Minibinder design notes: DNA-deoxyinosine glycosylase

Target, DNA-deoxyinosine glycosylase: MPSVRSLPPVVDDGTRALVLGSMPGRRSLEEGRYYANPQNQFWKIVHHLYGREPAPSYRERLEFILERGIGLWDVLQECSRVGSLDSSIKGAIPNDLGAFLIRYPRVRWVFFNGAKARSAFDVRSVDPVRRSSLAFTLLPSTSSANAHMRLDEKILRWQEVRRCLDAGGTDDI
Starting binder: MEKTLQEQFFEFIKEKAEKPISELTLNELFDLVEEFEKKLGKEVNATFKIDENDNANKVKIKEA

Predicted structure:
């Protein structure tokens, strides 16, 4: 199996909250679009935080989150799945989140979309001063694999994203 | 008067952790949240700020 590369980040100078997955799903890689699998609830959830239905086009969805200070990336840049038991773990290469967070200094909030993203994240890769200006929250995965949690419960947990953005800073924690 | 979830989490940490909360890393903190949720029988929102040494600086635990 050849290695797969994650998508480029969705970000601008106004981004204050970064949502991190571990690695894009197969449909997302094939289409070059974040959370492209229709069974992934990310777009429904994030629009619902603001009383909206998901925008009909991907471009409009990206505009929606960027206008609200929300960015997207994944923890892993590259992953190789050569054989089921061995070297796929050794093929995992993280994105340079340290350099990213320096480049986008308005990011104050890091939200992990699921436990895999949290586990893959190495906070030691972020400059010590920079990481002390961040807050870290684990959110339930929006993937269809998280079928045990009801959508309304996921929305309640994900409302923390809007709450943080409405607060304007990390002093509330 | 009932203890807040945050107060309950701090007591849970004192019982469970082998070291002070200020010496726990981000991953250790999230692992302890998972154990706390199992004990509680429900999920919580946990947000952490860490210092320059990857040790807990601020901890916020609230109902989901």

Everything said here about structure or binding comes from a structure prediction model; none of it has been measured in a laboratory.

1. Binding of this binder to the target, given F30D and F48V together, is predicted to drop sharply. In the starting design, the binder's F30 sits on helix 2 and rests against the target's R118, F136, T137 and L138. F48, on strand 1, pairs with the target's F136 backbone to backbone. With both mutations the model no longer settles on a reliable placement, so there are no new contacts to read. A likely factor is that aspartate puts a charge where a greasy ring had been, but F48V changes at the same time and its share is unknown. The starting design remains the reference.

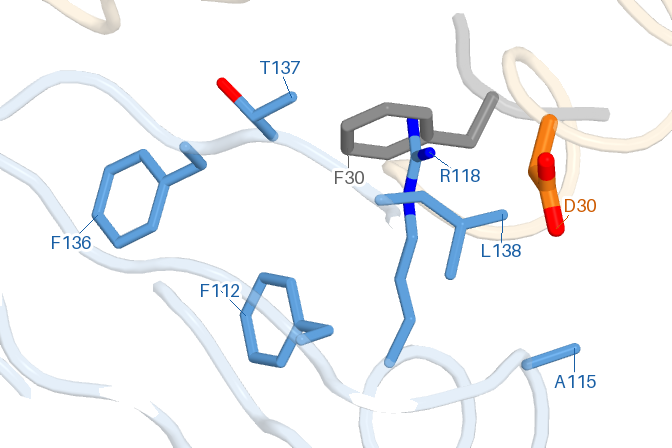
Close-up of F30D, with the old side chain in gray, the new one in orange and the target's F112, A115, R118, F136, T137 and L138 in blue. These views use one predicted model apiece and draw its polar contacts as dashes; only those that persist from model to model count as bonds in the text.

2. The binder with E34D and D54Q is predicted to underperform the reference. E34, on helix 2, has no steady contact with the target, and D34 only grazes the target's R118. D54, in the loop between the two strands, lies at the edge of the target's V123, R124 and R131; Q54 sits more firmly on V123 and R124. The extra contact therefore comes without a predicted gain. One possible reason is that glutamine gives up a negative charge close to two arginines, though the two mutations are not separated. Neither is kept.

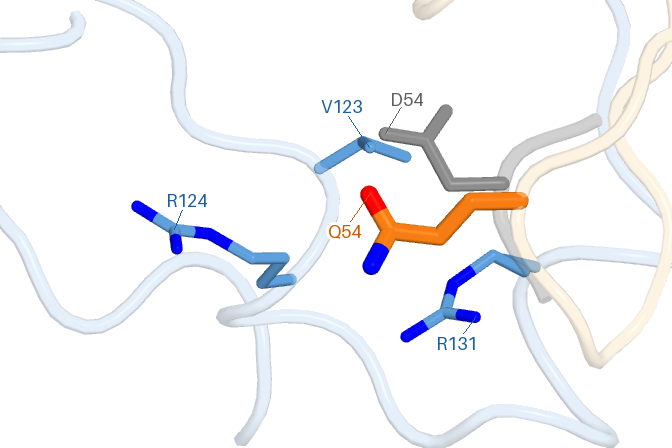
Close-up of D54Q with the target's V123, R124 and R131.

3. Assuming the binder acquires D51N, the complex with the target is expected to be less stable. D51 is in the same loop and lightly touches the target's R131 and S132, and N51 touches the same two residues just as lightly. What differs on paper is charge: asparagine is neutral, which may suit a neighboring arginine less well. Further away, the binder's V44 and N45 lose their hydrogen bonds to the target's R157, while E43 now lies against that arginine. The reference keeps D51.

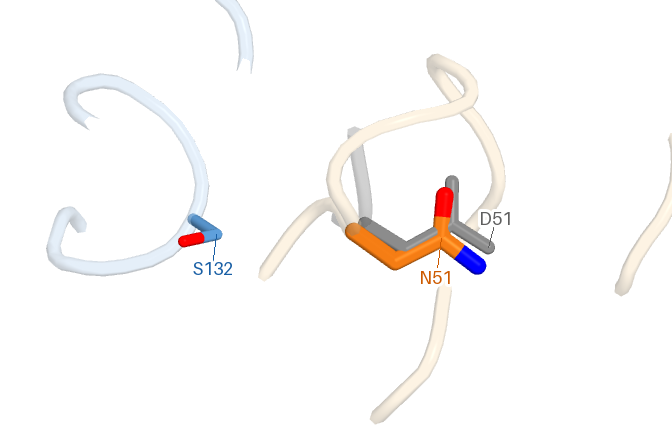
Close-up of D51N with the target's S132.

4. Scoring F30M suggests much poorer predicted binding to the target. This is a single mutation at the helix 2 position that contacts the target's R118, F136, T137 and L138. Methionine is also hydrophobic, yet the model finds no dependable placement for the variant. Greasiness alone does not seem to be enough here; the flat aromatic ring probably matters too. F30 stays in the reference.

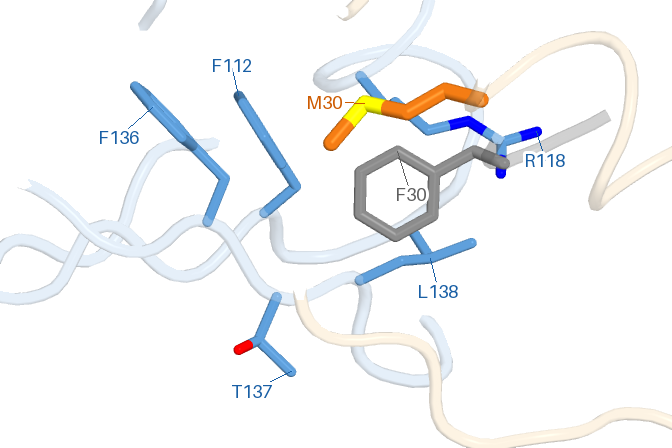
Close-up of F30M with the target's F112, R118, F136, T137 and L138.

5. D31Q and K49S are evaluated together for their effect on binding to the target, and the predicted call is strongly unfavorable. D31, on helix 2, forms a salt bridge with the target's R118. K49, on strand 1, lies against the target's A135, T170 and I173 and hydrogen-bonds to T170. The variant has no trustworthy modelled pose. Glutamine cannot form the salt bridge, and serine is much shorter than lysine, so either change could plausibly hurt; the pair does not show which one does. Both are dropped.

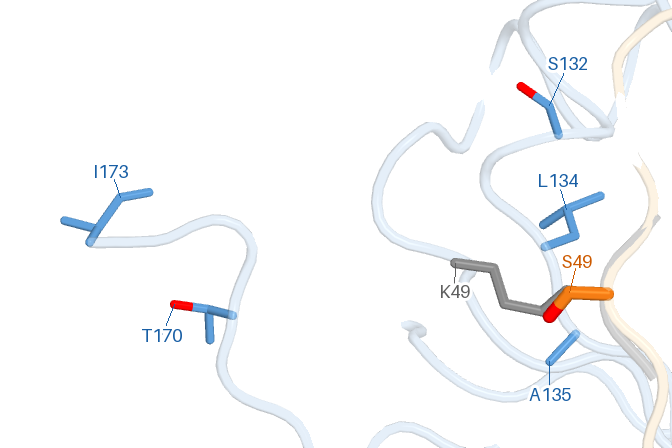
Close-up of K49S with the target's S132, L134, A135, T170 and I173.

6. Binding of the target by this binder after K62R improves in the prediction. Residue 62 is on strand 2, and either side chain makes a salt bridge with the target's E160 while sitting close to the like-charged R163. Elsewhere, the binder's L26 reaches the target's V123 and N45 lies against R157, but K60 loses its hydrogen bond to the backbone of D172. The contacts at position 62 itself do not explain the gain. K62R is carried forward, and the design containing it becomes the reference.

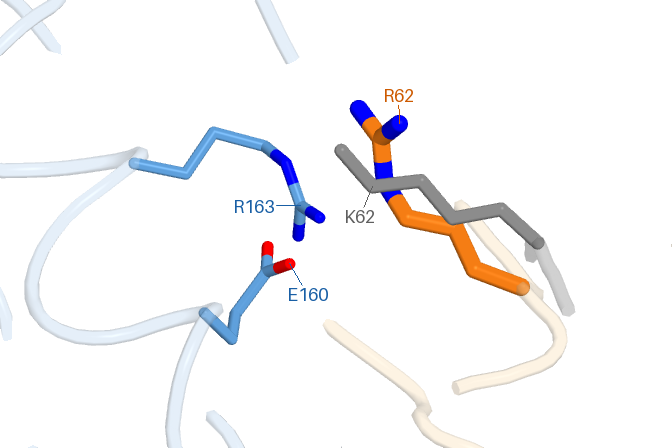
Close-up of K62R with the target's E160 and R163.

7. Binding of this binder to the target, given K49E and N55K, is predicted to rise sharply. In the current reference, K49 on strand 1 rests on the target's A135 and I173. E49 keeps A135, leaves I173 and forms a salt bridge with the target's R108. Reversing the charge opposite an arginine is the likeliest source of the gain. N55, in the loop between the strands, has no steady contact either before or after becoming lysine, but the two mutations arrive together, so a contribution from N55K cannot be excluded. Nearby, D54 now touches V123, while N45 no longer lies against R157. Both mutations are carried forward in the new reference.

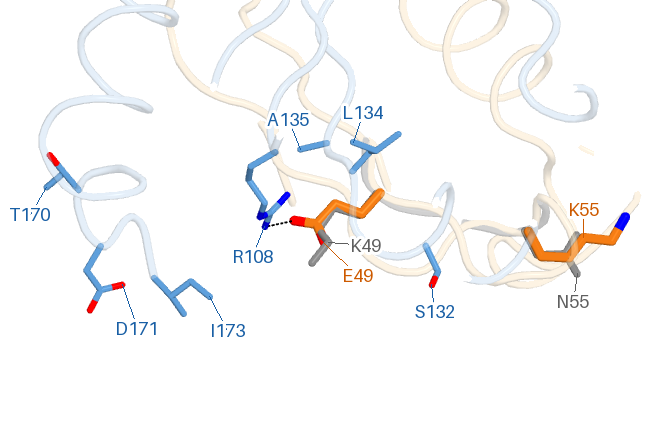
Close-up of K49E and N55K with the target's R108, S132, L134, A135, T170, D171 and I173.

8. The binder with E43L is predicted to fall far short of the reference. E43 is in the loop just before strand 1 and forms a salt bridge with the target's R157. L43 lies against M149 and R157 instead, so it gains a hydrophobic neighbor but has no charge to offer the arginine. The binder's E37 picks up a salt bridge with R157, apparently without making up the loss, and L26 lets go of V123. E43 stays.

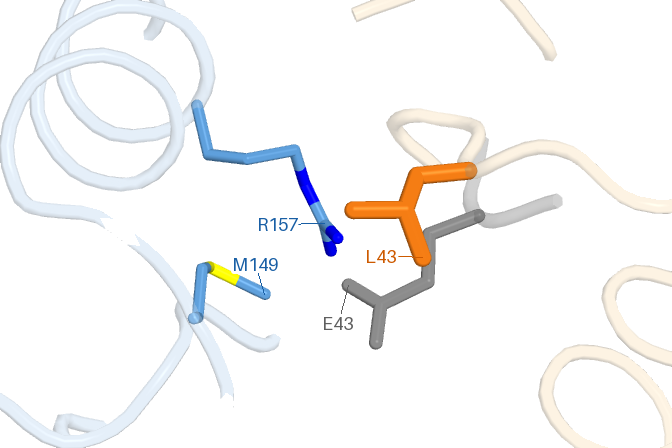
Close-up of E43L with the target's M149 and R157.

9. Assuming the binder acquires E43D and A64V, the complex with the target is modelled as much less stable. D43 keeps the salt bridge with the target's R157. At the binder's last residue, A64 touches R157, and V64 touches both L156 and R157. N45 loses its hydrogen bond to R157, and L26 and F30 shift their contacts on the target. Those losses may matter, but this pair does not show which mutation causes them. Neither is kept.

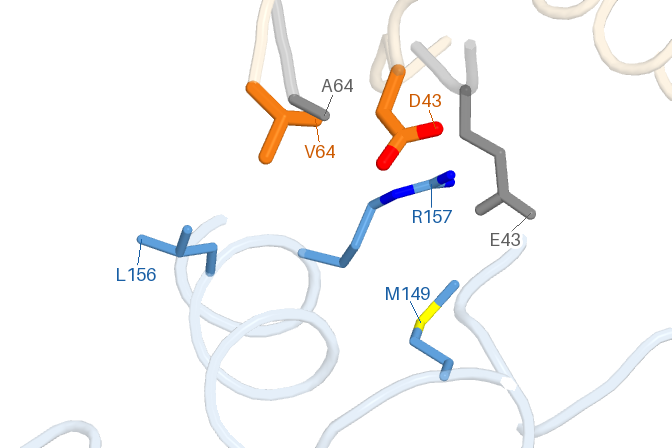
Close-up of E43D and A64V with the target's M149, L156 and R157.

10. Scoring N45Y suggests much poorer predicted binding to the target. N45, on strand 1, hydrogen-bonds to the target's R157. Y45 hydrogen-bonds to the backbone of L156 instead and covers R157 and E160. It makes more contact in its own neighborhood, while F30 loses F112 and D54 loses V123. The larger side chain may be pushing the binder slightly out of place. The reference keeps N45.

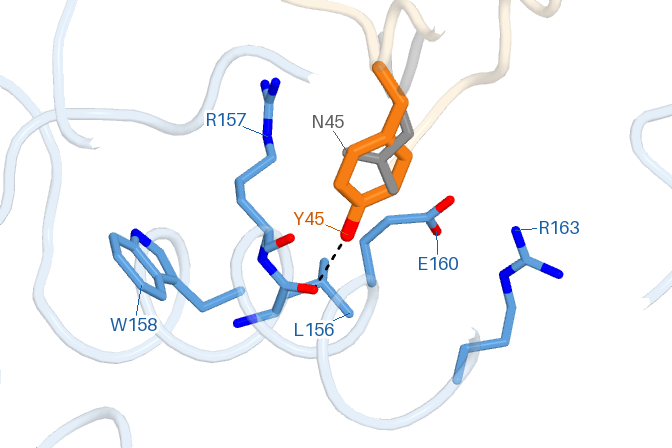
Close-up of N45Y with the target's L156, R157, W158, E160 and R163.

11. N57K and E63A are evaluated together for their effect on binding to the target, and the predicted call is neutral. N57, on strand 2, and E63, near the end of the chain, have no steady contact with the target. K57 gains a hydrogen bond to the backbone of S132, while A63 still touches nothing. The new bond brings no visible benefit, although a small gain could be masked by a small loss from E63A. The reference is unchanged.

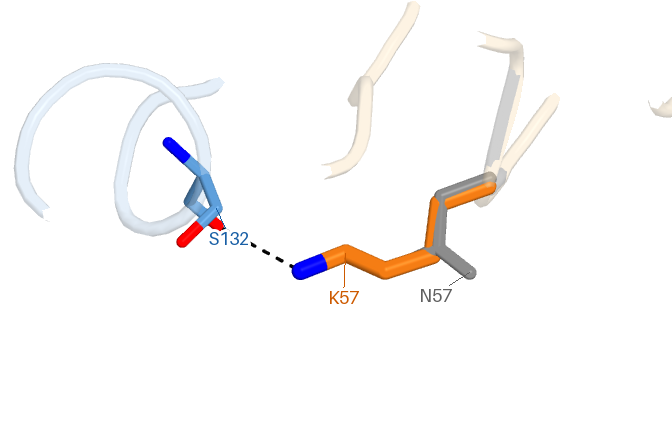
Close-up of N57K with the target's S132.

12. Binding of the target by this binder after E43D and N57K remains comparable in the prediction. D43 keeps the salt bridge with the target's R157, and K57 again hydrogen-bonds to the backbone of S132. Aspartate is one carbon shorter than glutamate but has the same charge, which probably explains why the swap is tolerated. Neither mutation is adopted.

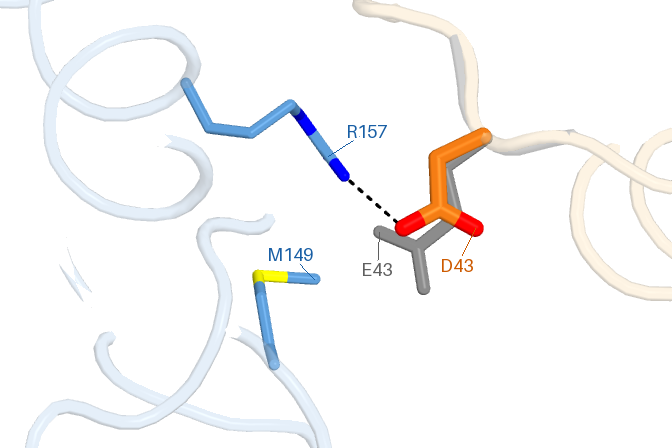
Close-up of E43D with the target's M149 and R157.

13. Binding of this binder to the target, given E43D alone, is predicted to stay level. The salt bridge with the target's R157 is present before and after. This helps with two earlier designs: the large predicted loss with E43D and A64V is not explained by E43D on its own, so suspicion falls on A64V or on the combination, and adding N57K to E43D makes no clear difference. The reference keeps E43.

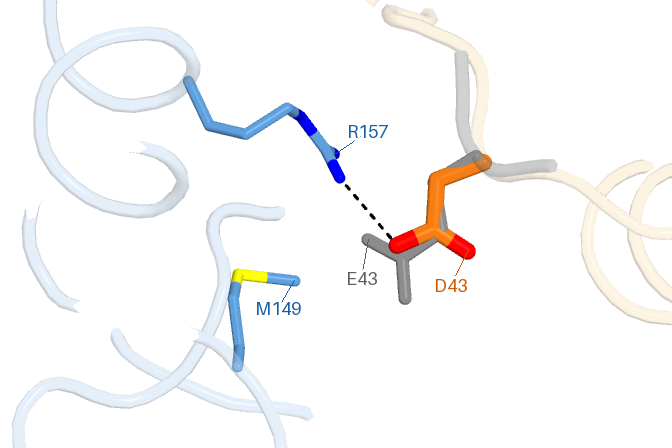
Close-up of E43D with the target's M149 and R157.

14. The binder with I50V is predicted to match the reference. I50, on strand 1, touches the target's V123, R131 and F136, whereas the smaller V50 touches only R131. The lost contacts have no visible cost, and the remaining contacts do not explain why. The reference keeps I50.

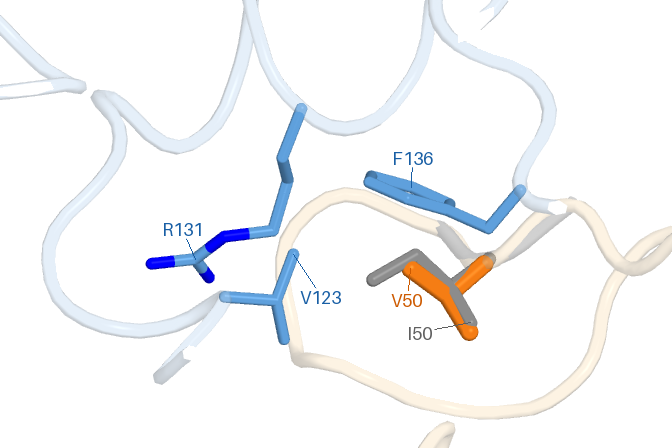
Close-up of I50V with the target's V123, R131 and F136.

15. Assuming the binder acquires F30M and I50Q, the complex with the target is expected to be much less stable. F30 now also reaches the target's F112, alongside R118, F136, T137 and L138. With both mutations the modelled placement is again unreliable. F30M had the same effect alone in an earlier background, so it could account for this result; what the polar I50Q adds is unknown. Both are dropped.

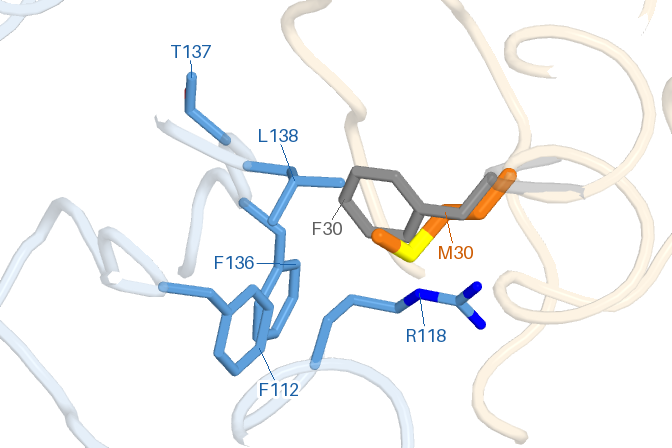
Close-up of F30M, with the variant laid onto the earlier design's pose, and the target's F112, R118, F136, T137 and L138.

16. Scoring F30Y suggests much poorer predicted binding to the target. Tyrosine keeps the ring and adds a hydroxyl. Y30 still touches the target's R118 and L138 and hydrogen-bonds to the backbone of F136 and L138, but its contacts with F112 and T137 are gone. The added polar group probably does not suit this greasy spot, even with hydrogen bonds available. F30 stays.

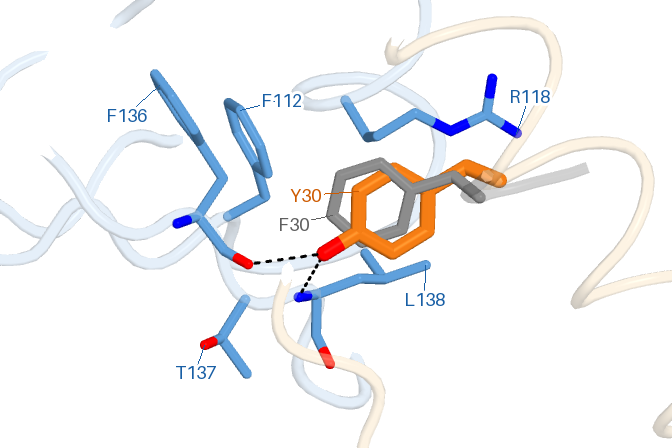
Close-up of F30Y with the target's F112, R118, F136, T137 and L138.

17. E43Y and E52M are evaluated together for their effect on binding to the target, and the predicted call is strongly unfavorable. Y43 lies against the target's M149 and R157 but loses the salt bridge, much as leucine does. In the loop after strand 1, M52 keeps everything E52 had: contact with P128 and V129, and a backbone hydrogen bond to R131. The loss of the acid at 43 is the likelier cause, though E52M is never tested alone. Neither is kept.

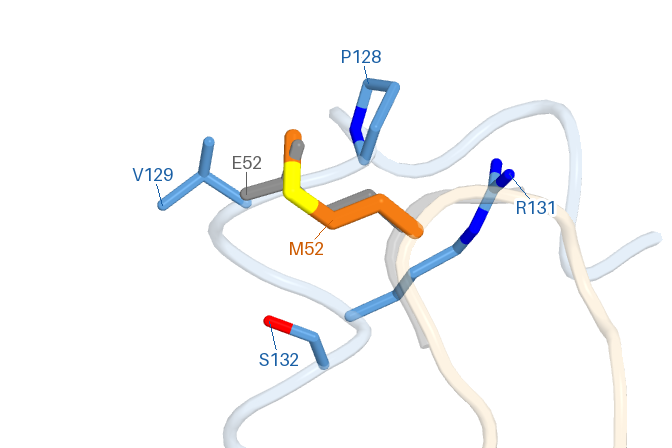
Close-up of E52M with the target's P128, V129, R131 and S132.

The best design overall is the starting binder with K62R, K49E and N55K, and it is predicted to bind far better than the start.

Final binder: MEKTLQEQFFEFIKEKAEKPISELTLNELFDLVEEFEKKLGKEVNATFEIDENDKANKVKIREA

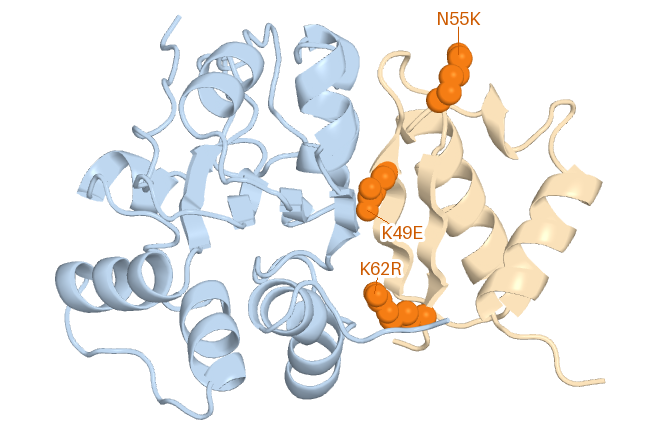
The whole final complex, with the target in pale blue, the binder in pale orange and the side chains that differ from the start as orange spheres.

What this target wants from a binder

The predictions favor a greasy aromatic anchor surrounded by acids that answer the target's arginines. Position 30 is the anchor, facing F112, R118, F136, T137 and L138, and it calls for phenylalanine: methionine and tyrosine each fail alone, and aspartate fails in a pair.

Position 43 needs an acid for R157. Glutamate and aspartate do equally well, while leucine fails alone and tyrosine fails in a pair. At 49, glutamate facing R108 is favored over lysine, although that gain arrived together with N55K. D31 pairs with R118 and is best left alone, but its replacement was only tried alongside K49S. The loop acids D51 and D54 also look worth keeping, with the evidence for D54 coming from a pair.

Position 62 needs a positive charge near E160, and arginine is favored over lysine. Position 45 suits a compact polar asparagine, and tyrosine is too much. Position 50 accepts isoleucine or valine.

The main things to avoid are swapping the acid at 43 for a hydrophobic residue, adding polarity at 30, and counting new contacts as gains: N45Y and N57K both add some, and neither is predicted to help.